Mutating a minibinder against RNA 2',3'-cyclic phosphodiesterase

The starting design is a 78-residue minibinder of helices and loops, and how it sits on its target is uncertain: it has no reliable predicted pose. The target is RNA 2',3'-cyclic phosphodiesterase from Chloroflexota. Every structure and every effect on binding here is computed, not measured.

Target sequence: MSETWRLFIAIELPEAILAQLTTVQERLKRQVPRGTVRWVRVAGIHLTLKFLGDVPLSQRDDIEHELAQAATGHTPFTLAARHLGCFPNPKRPRVVWVGVQGAVPALANLRDAVEEHIAPLGYPTEDRPFKPHLTLGRVQRDARRDEVARLGELIADTKLGELGRWDVSSVSLMRSELKPDGAVYSRLFSAPLDQ

Starting design: MRYRFNARSEEYDEELEKLLRALGIDEEAAREIAKGVRQAIAAFFEDPEELIWDPEDLLEYLVDEGAITEEQARRALQ

Predicted starting complex, target first:
């Protein structure tokens, strides 16, 4: 029988940026009732470029090859973490995130290259606006509606300036394992950008 | 109804499309709205099993996006 893993392609964050995100998470945790948000483990915070879903392990080598090819011709670029937001909106948030700024056109070009190289392997290109972000936490299914509404107000009222900048020099193939207390992420492969 | 997003499953898109058509939205518009909702959810959820949307939350989102009216949303909850 063919074994499958849930895979995605992402940009990983350096420790200095993760430390800034930890500070934001801890600030929010002190103001958000327990059980409302399942906060992402800080080491697992990343910038997703493409979710693949269930991937047969037999296809892993092909995906790694195409990811390396997608990285070819792209040089490192600088991004910044800034702004606190939520999805879908502050009335009933489901995701809490920090925004991404900086060389967003270069990031979008890399994401487009990933889409073009990976789609022929059976992972169709999504024709939608690219909305780069750094997920801090996800609202729990059983969260009280009044507490979710207060979370939305907190997010809307929190002014979060620029937390830091970093250079993107690689793009990674990641595995997601969904566990009762949240997703666990591990790196399977990392493709360096040129330079 | 609980909408369970799956980025690789047209069945979930088809269920939202069916709901929209039941609200009186024509087939082409309903398909485009359902596609747009799937794309927006995919932008923010790596694993679709992490999202379970209560009908009220899904309908409120659709009203906020201008895809349906408040009256259509209220009727859908009957």
């Amino acid at each position: 029988m063919s074994e499958t893993w849930r895979l995605f392609i992402a940009i990983e964050l350096p420790e200095a940026i993760l430390a800034q995100l930890t500070t934001v998470q801890e600030r929010l945790k002190r103001q958000v009732p327990r059980g409302t948000v399942r906060w992402v483990r800080v080491a697992g915070i990343h910038l997703t470029l493409k979710f693949l879903g269930d991937v047969p392990l037999s296809q892993r080598d092909d995906i790694e090859h195409e990811l390396a090819q997608a990285a070819t011709g792209h040089t490192p670029f600088t991004l910044a973490a800034r702004h606190l937001g939520c999805f879908p909106n502050p009335k009933r948030p489901r995701v809490v995130w920090v925004g991404v700024q900086g060389a967003v056109p270069a990031l979008a070009n890399l994401r487009d290259a990933v889409e073009e190289h990976i789609a022929p392997l059976g992972y169709p290109t999504e024709d939608r606006p690219f909305k780069p972000h750094l997920t801090l936490g996800r609202v729990q299914r059983d969260a009280r509606r009044d507490e979710v509404a207060r979370l939305g107000e907190l997010i809307a009222d929190t002014k979060l300036g620029e937390l830091g900048r970093w250079d993107v020099s690689s793009v990674s193939l990641m595995r997601s394992e969904l566990k009762p207390d949240g997703a666990v992420y591990s790196r399977l492969f990392s493709a360096p950008l040129d330079q | 109804m609980r909408y369970r997003f799956n980025a690789r499953s047209e069945e979930y898109d088809e269920e939202l499309e069916k709901l929209l058509r039941a609200l009186g939205i024509d087939e082409e518009a309903a398909r485009e709205i359902a596609k747009g909702v799937r794309q927006a959810i995919a932008a923010f959820f790596e694993d679709p099993e992490e999202l379970i949307w209560d009908p009220e939350d899904l309908l409120e989102y659709l009203v906020d996006e201008g895809a349906i009216t408040e009256e259509q949303a209220r009727r859908a909850l009957q």

Each mutant is made from the running best, initially the starting design, and compared with it. Mutations are always in the binder.

Q: Does F44L/P48D/E50A do anything to predicted binding?

A: Yes, it weakens it. F44 in helix 2 loses its ring, while the following loop trades a rigid proline for an acid and loses another acid. Neither design has a reliable pose, so contacts cannot explain the decline.

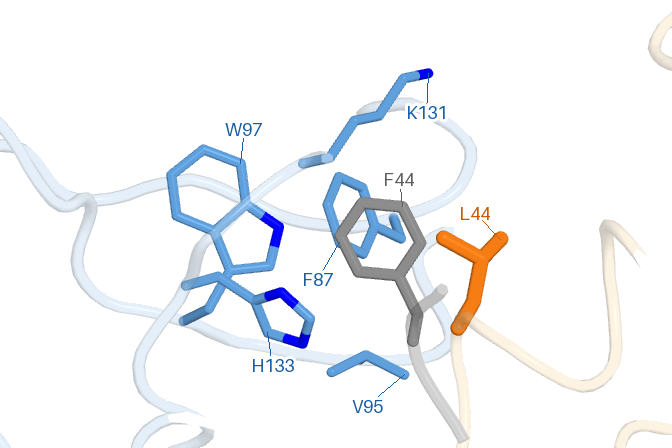
F44L with target F87, V95, W97, K131 and H133, showing the old side chain in gray, the new one in orange and target residues in blue. Here and below, any dashes link polar atoms that lie close in one sampled model; the text counts only contacts that most of the models share.

Q: True or false: with F44T/E50W/D57E, the binder is predicted to bind less well than the running best.

A: True, predicted binding falls. Position 44 becomes small and polar, loop position 50 becomes bulky, and an acid in helix 3 lengthens. The pose remains uncertain, and no single mutation can be blamed.

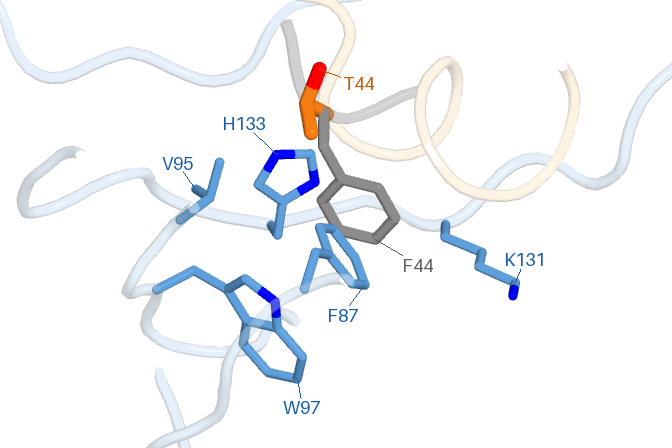
F44T with target F87, V95, W97, K131 and H133.

Q: Compared with the running best, does the R2I/R8E version have improved binding?

A: No, predicted binding is on a par. Two loop arginines near the binder's N-terminus give way to a hydrophobic residue and an acid. The pose is still unsettled, and neither mutation is kept.

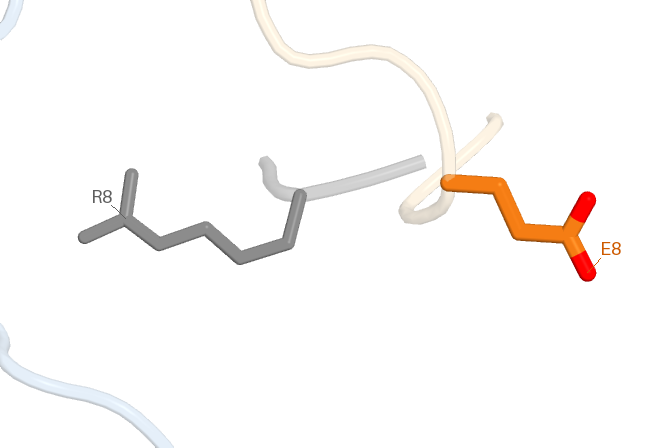
R8E, with the old binder laid onto the new pose and no target residue near enough to draw.

Q: Good or bad for binding: F44I/E46H?

A: Bad, by prediction. A branched aliphatic side chain replaces the ring at 44, and loop position 46 loses its negative charge. There are no dependable contacts to show which matters more.

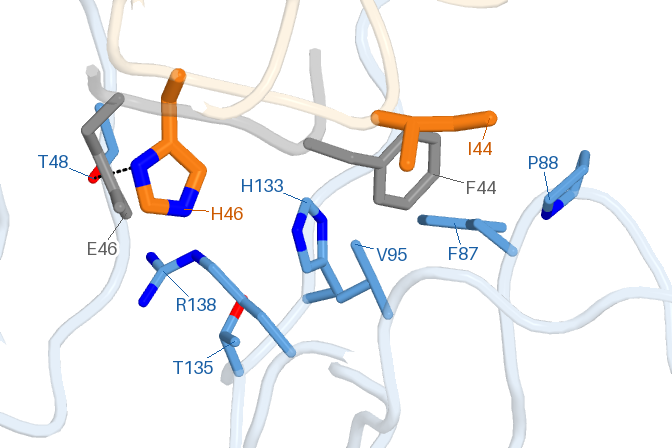
E46H and F44I with target residues including T48, F87, H133, T135 and R138.

Q: Does I41M/D47R/E60D change binding at all?

A: Yes, it weakens predicted binding. Helix 2 gains a flexible methionine, loop position 47 reverses its charge, and the acid at 60 in helix 3 shortens. Without a settled pose, the cause stays open.

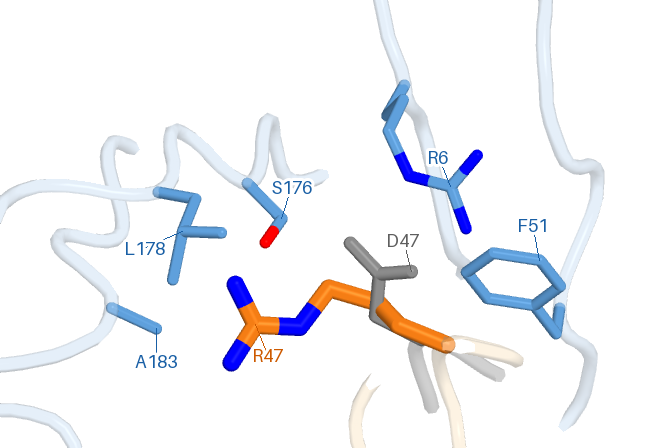
D47R with target R6, F51, S176, L178 and A183.

Q: True or false: with Q39E/E46L/D47W, the binder no longer binds as well as the running best.

A: True, it is predicted to bind less well. Helix 2 gains an acid, while two neighboring loop acids become hydrophobic. Losing the loop's charge may be the cost, but no trustworthy pose supports that inference.

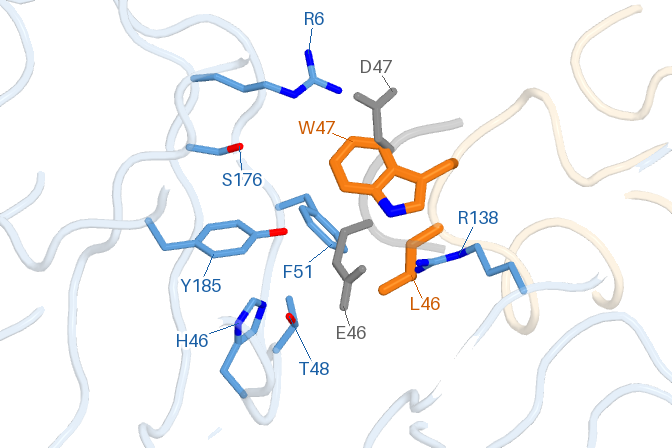
E46L and D47W with target residues including R6, T48, F51, R138 and Y185.

Q: Does the F45Y/E60M version improve on the running best?

A: Yes, predicted binding improves, and this becomes the running best. A reliable pose now appears. Binder Y45, in the loop, rests against target F87, V95 and R138, while M60 in helix 3 lies against target R92. Methionine can suit the hydrocarbon stem of an arginine, and tyrosine a partly polar surface, but the two mutations cannot be credited separately.

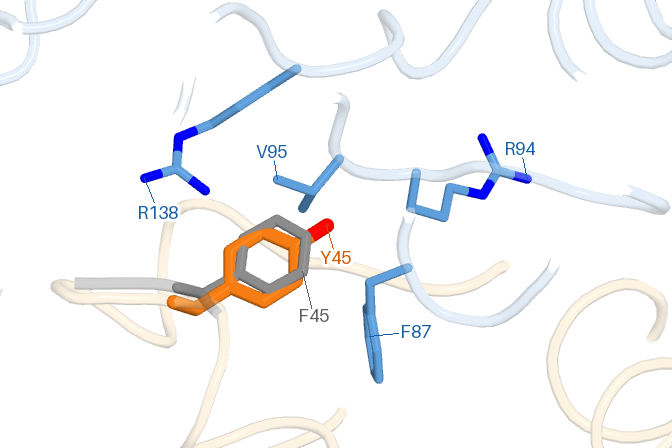
F45Y with target F87, R94, V95 and R138.

Q: Good or bad for binding: Y45W/D47N/E65Y?

A: Very bad, in the prediction, and the pose becomes uncertain. Tryptophan may be too large for the place Y45 occupies against target F87, V95 and R138. Neutral asparagine cannot reproduce the salt bridge from D47 to target R6. E65, in helix 3, has no consistent contact to lose.

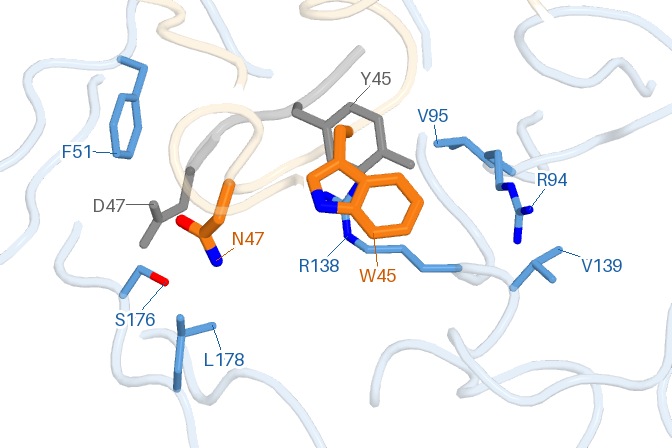
Y45W and D47N, laid onto the earlier design's pose, with target residues including F51, R94, V95 and R138.

Q: Does F44V/Y61W/E65L have any effect on binding?

A: Yes, predicted binding weakens, and the binder loses its defined pose. In the running best, F44 nestles among target F87, W97, K131 and H133, and its backbone hydrogen-bonds to target R138. Valine probably fills that space poorly. Y61W also enlarges a ring that leans on target P88, while E65 has no regular partner.

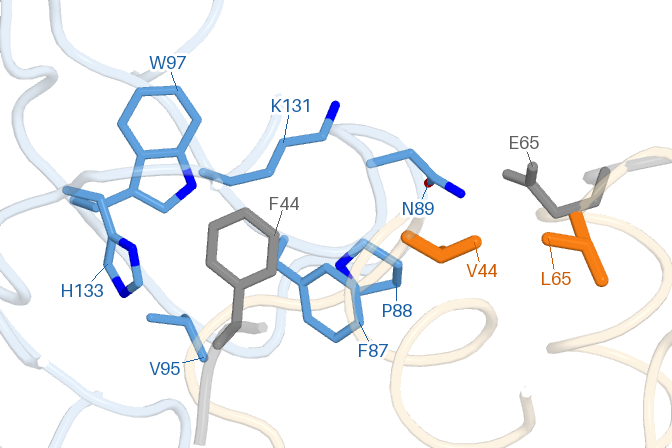
F44V and E65L, laid onto the earlier design's pose, with target residues including F87, N89, W97 and H133.

Q: True or false: with A43E/M60Q, binding falls short of the running best.

A: True, modelled binding is weaker, and the pose is unreliable. A43 in helix 2 only grazes target R128, P129, K131 and H133. Despite the positive charges nearby, glutamate may be too large there. Alternatively, polar glutamine may lie against target R92 less well than M60 does.

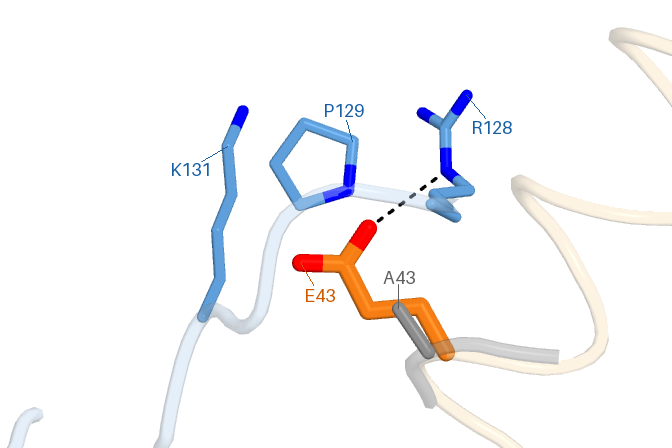
A43E with target R128, P129 and K131.

Q: Next to the running best, does the Y45Q/D47E/E56Q version bind better?

A: Yes, predicted binding improves, and all three mutations are carried forward. Q45 keeps the contacts with target F87 and V95 but not R138. E47 gives up the salt bridge to target R6 and only brushes R6, R138, S176 and Y185. In helix 3, Q56 hydrogen-bonds to target R145 in place of a salt bridge.

Elsewhere, binder P48 settles against target R6 and binder W53 against target F87. Binder F44 loses its backbone bond to target R138, and E46 leaves target F51. The new packing may outweigh the losses, but the contacts give no clear explanation.

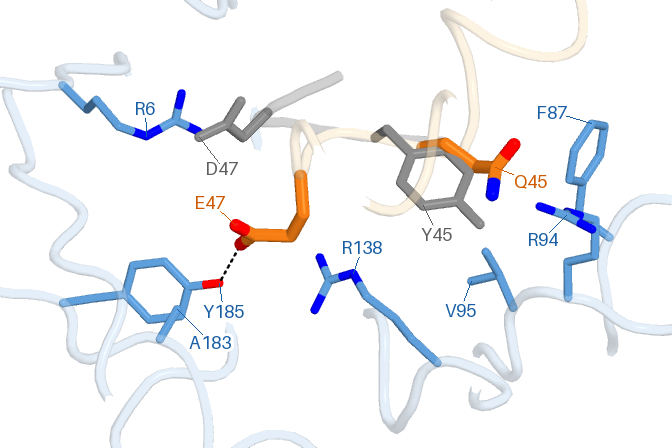
Y45Q and D47E with target residues including R6, F87, V95, R138 and Y185.

Q: Good or bad for binding: E46I/E65L?

A: Bad, with a large predicted loss and no dependable pose. E46 touches and hydrogen-bonds to target T48, and an isoleucine side chain cannot make that bond. E65 only skims target N89, so position 46 is the likelier cause, though it is not tested alone.

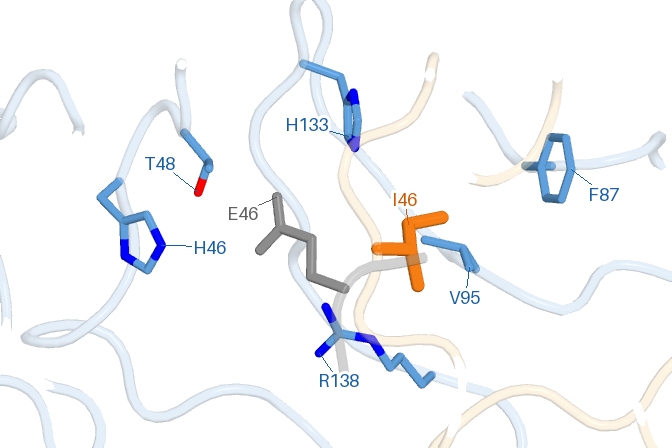
E46I with target residues including H46, T48, H133 and R138.

Q: Does R8S/E47D/M60E do anything to binding?

A: Yes, it greatly weakens predicted binding, and the pose shifts. R8S removes a salt bridge to target E126, along with a like-charge approach to target R128. D47 pairs with target R6 and touches F51, while E60 stays against target R92 and forms salt bridges with R92 and R145.

The binder's loop gains contacts with target T48, T135 and R6, but Q45 leaves target F87, E46 stops packing against target T48, and Q39 loses its bond to the backbone of target D127. The added salt bridges may come at the price of a poorer overall fit.

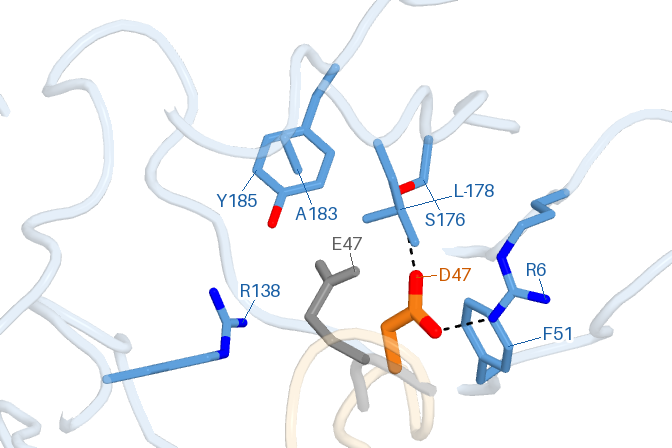
E47D with target residues including R6, F51, R138 and Y185.

Q: True or false: with F44I alone, the binder no longer matches the running best.

A: True, it is predicted to bind far less well, and it can no longer be placed reliably. This mutant isolates position 44. The flat ring of phenylalanine seems to fit among target F87, W97, K131 and H133 in a way that branched isoleucine cannot, so hydrophobicity alone appears insufficient. That agrees with the earlier declines involving leucine, threonine, isoleucine and valine here.

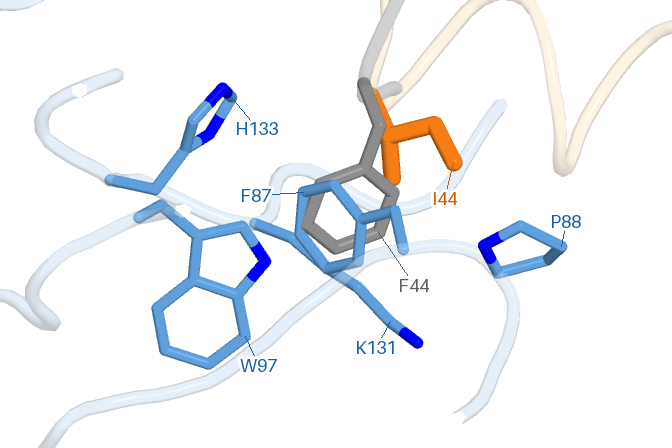
F44I with target F87, P88, W97, K131 and H133.

Q: Compared with the running best, has binding improved in the E50D version?

A: Yes, predicted binding improves, making this the running best. The shorter acid keeps the salt bridge to target R138 but no longer lies against it. Binder E46 gains a hydrogen bond to target T135, and Q45 moves from target F87 to F51. Removing one methylene plausibly lets the loop seat better while preserving the charge pair.

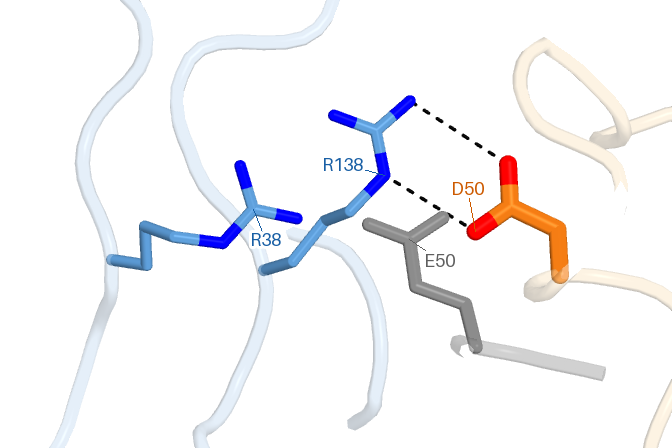
E50D with target R38 and R138.

Q: Good or bad for binding: W53F/D57E?

A: Bad, as modelled. The smaller ring at loop position 53 keeps target F87 and R94 but loses P88. E57 retains the salt bridge to target R94 and adds one to R141, and binder L51 gains contact with target F87 and V95. However, binder E46 and E47 lose hydrogen bonds to target T135 and Y185, Q45 leaves target F51, and R8 nears the like-charged target R128. These costs may outweigh the gains.

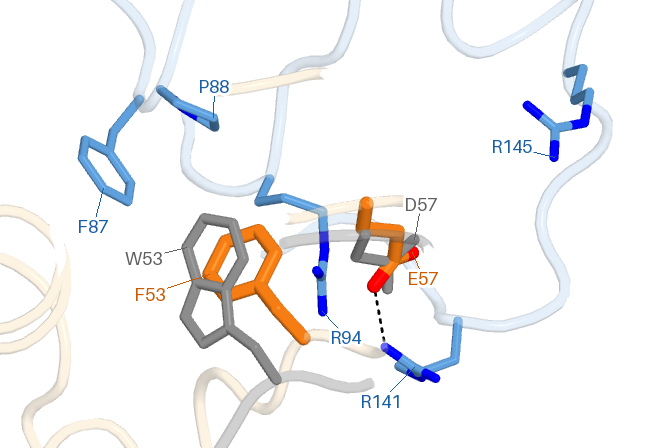
W53F and D57E with target F87, P88, R94, R141 and R145.

Q: Does Y12F/E46D/Q56R make any difference to binding?

A: Yes, it strengthens predicted binding, and the mutations are kept. D46 retains the salt bridge to target R138 and the hydrogen bond to T135, and trades the contacts with target T48 for a hydrogen bond to H133. Binder R38 gains a bond to the backbone of target D127, while Q45 leaves target F51.

Position 12 in helix 1 has no lasting target contact before or after. R56 turns a faint contact with target R145 into a close approach of like charges. The shorter acid is therefore the most plausible contributor, although it is not isolated.

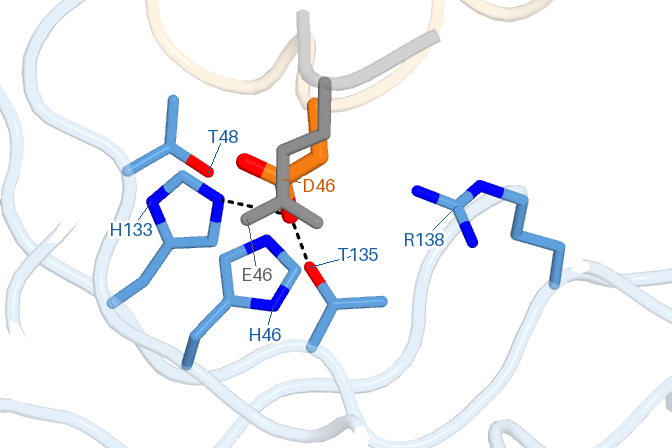
E46D with target H46, T48, H133, T135 and R138.

This last mutant is the best design overall, with a confidently modelled interface and far better predicted binding than the start. Relative to the starting design, it carries Y12F/F45Q/E46D/D47E/E50D/E56R/E60M.

Final design: MRYRFNARSEEFDEELEKLLRALGIDEEAAREIAKGVRQAIAAFQDEPEDLIWDPRDLLMYLVDEGAITEEQARRALQ

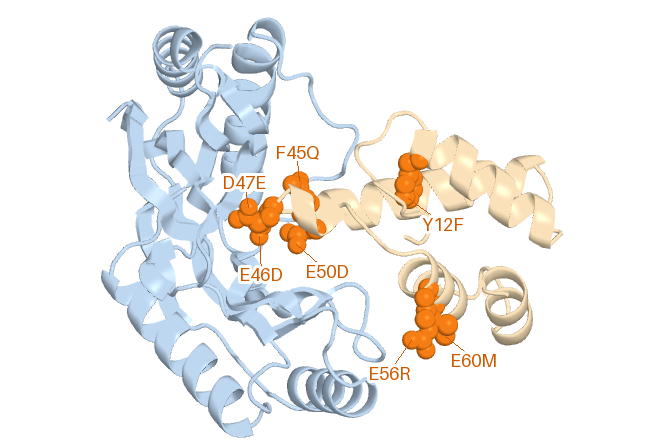
The whole final complex, with the target in pale blue, the binder in pale orange and side chains that differ from the start as orange spheres.

Against this target, the predictions favor an aromatic anchor beside an acidic loop. Binder position 44 wants phenylalanine, seated among target F87, W97, K131 and H133, with binder A40, I41 and W53 also covering F87. In the loop, the favored residues are aspartate at 50 for target R138, aspartate at 46 for target H133, T135 and R138, and glutamates at 47 and 49 for target R6. Position 45 need not be aromatic, since glutamine serves. Only the preferences at 44 and 50 rest on single mutations; the rest come from combined mutations or modelled contacts.

Around this core, binder R38 and Q39 hold target D127. In helix 3, D57 pairs with target R94, M60 and D64 meet target R92, and Y61 rests on target P88. The predictions argue against aliphatic or small polar residues at 44 and, less directly, against removing the acids at 46, 47 and 50, shrinking W53, or making position 60 polar. They favor acids of the right length in the right place, since extra salt bridges can accompany weaker predicted binding when the surrounding fit changes.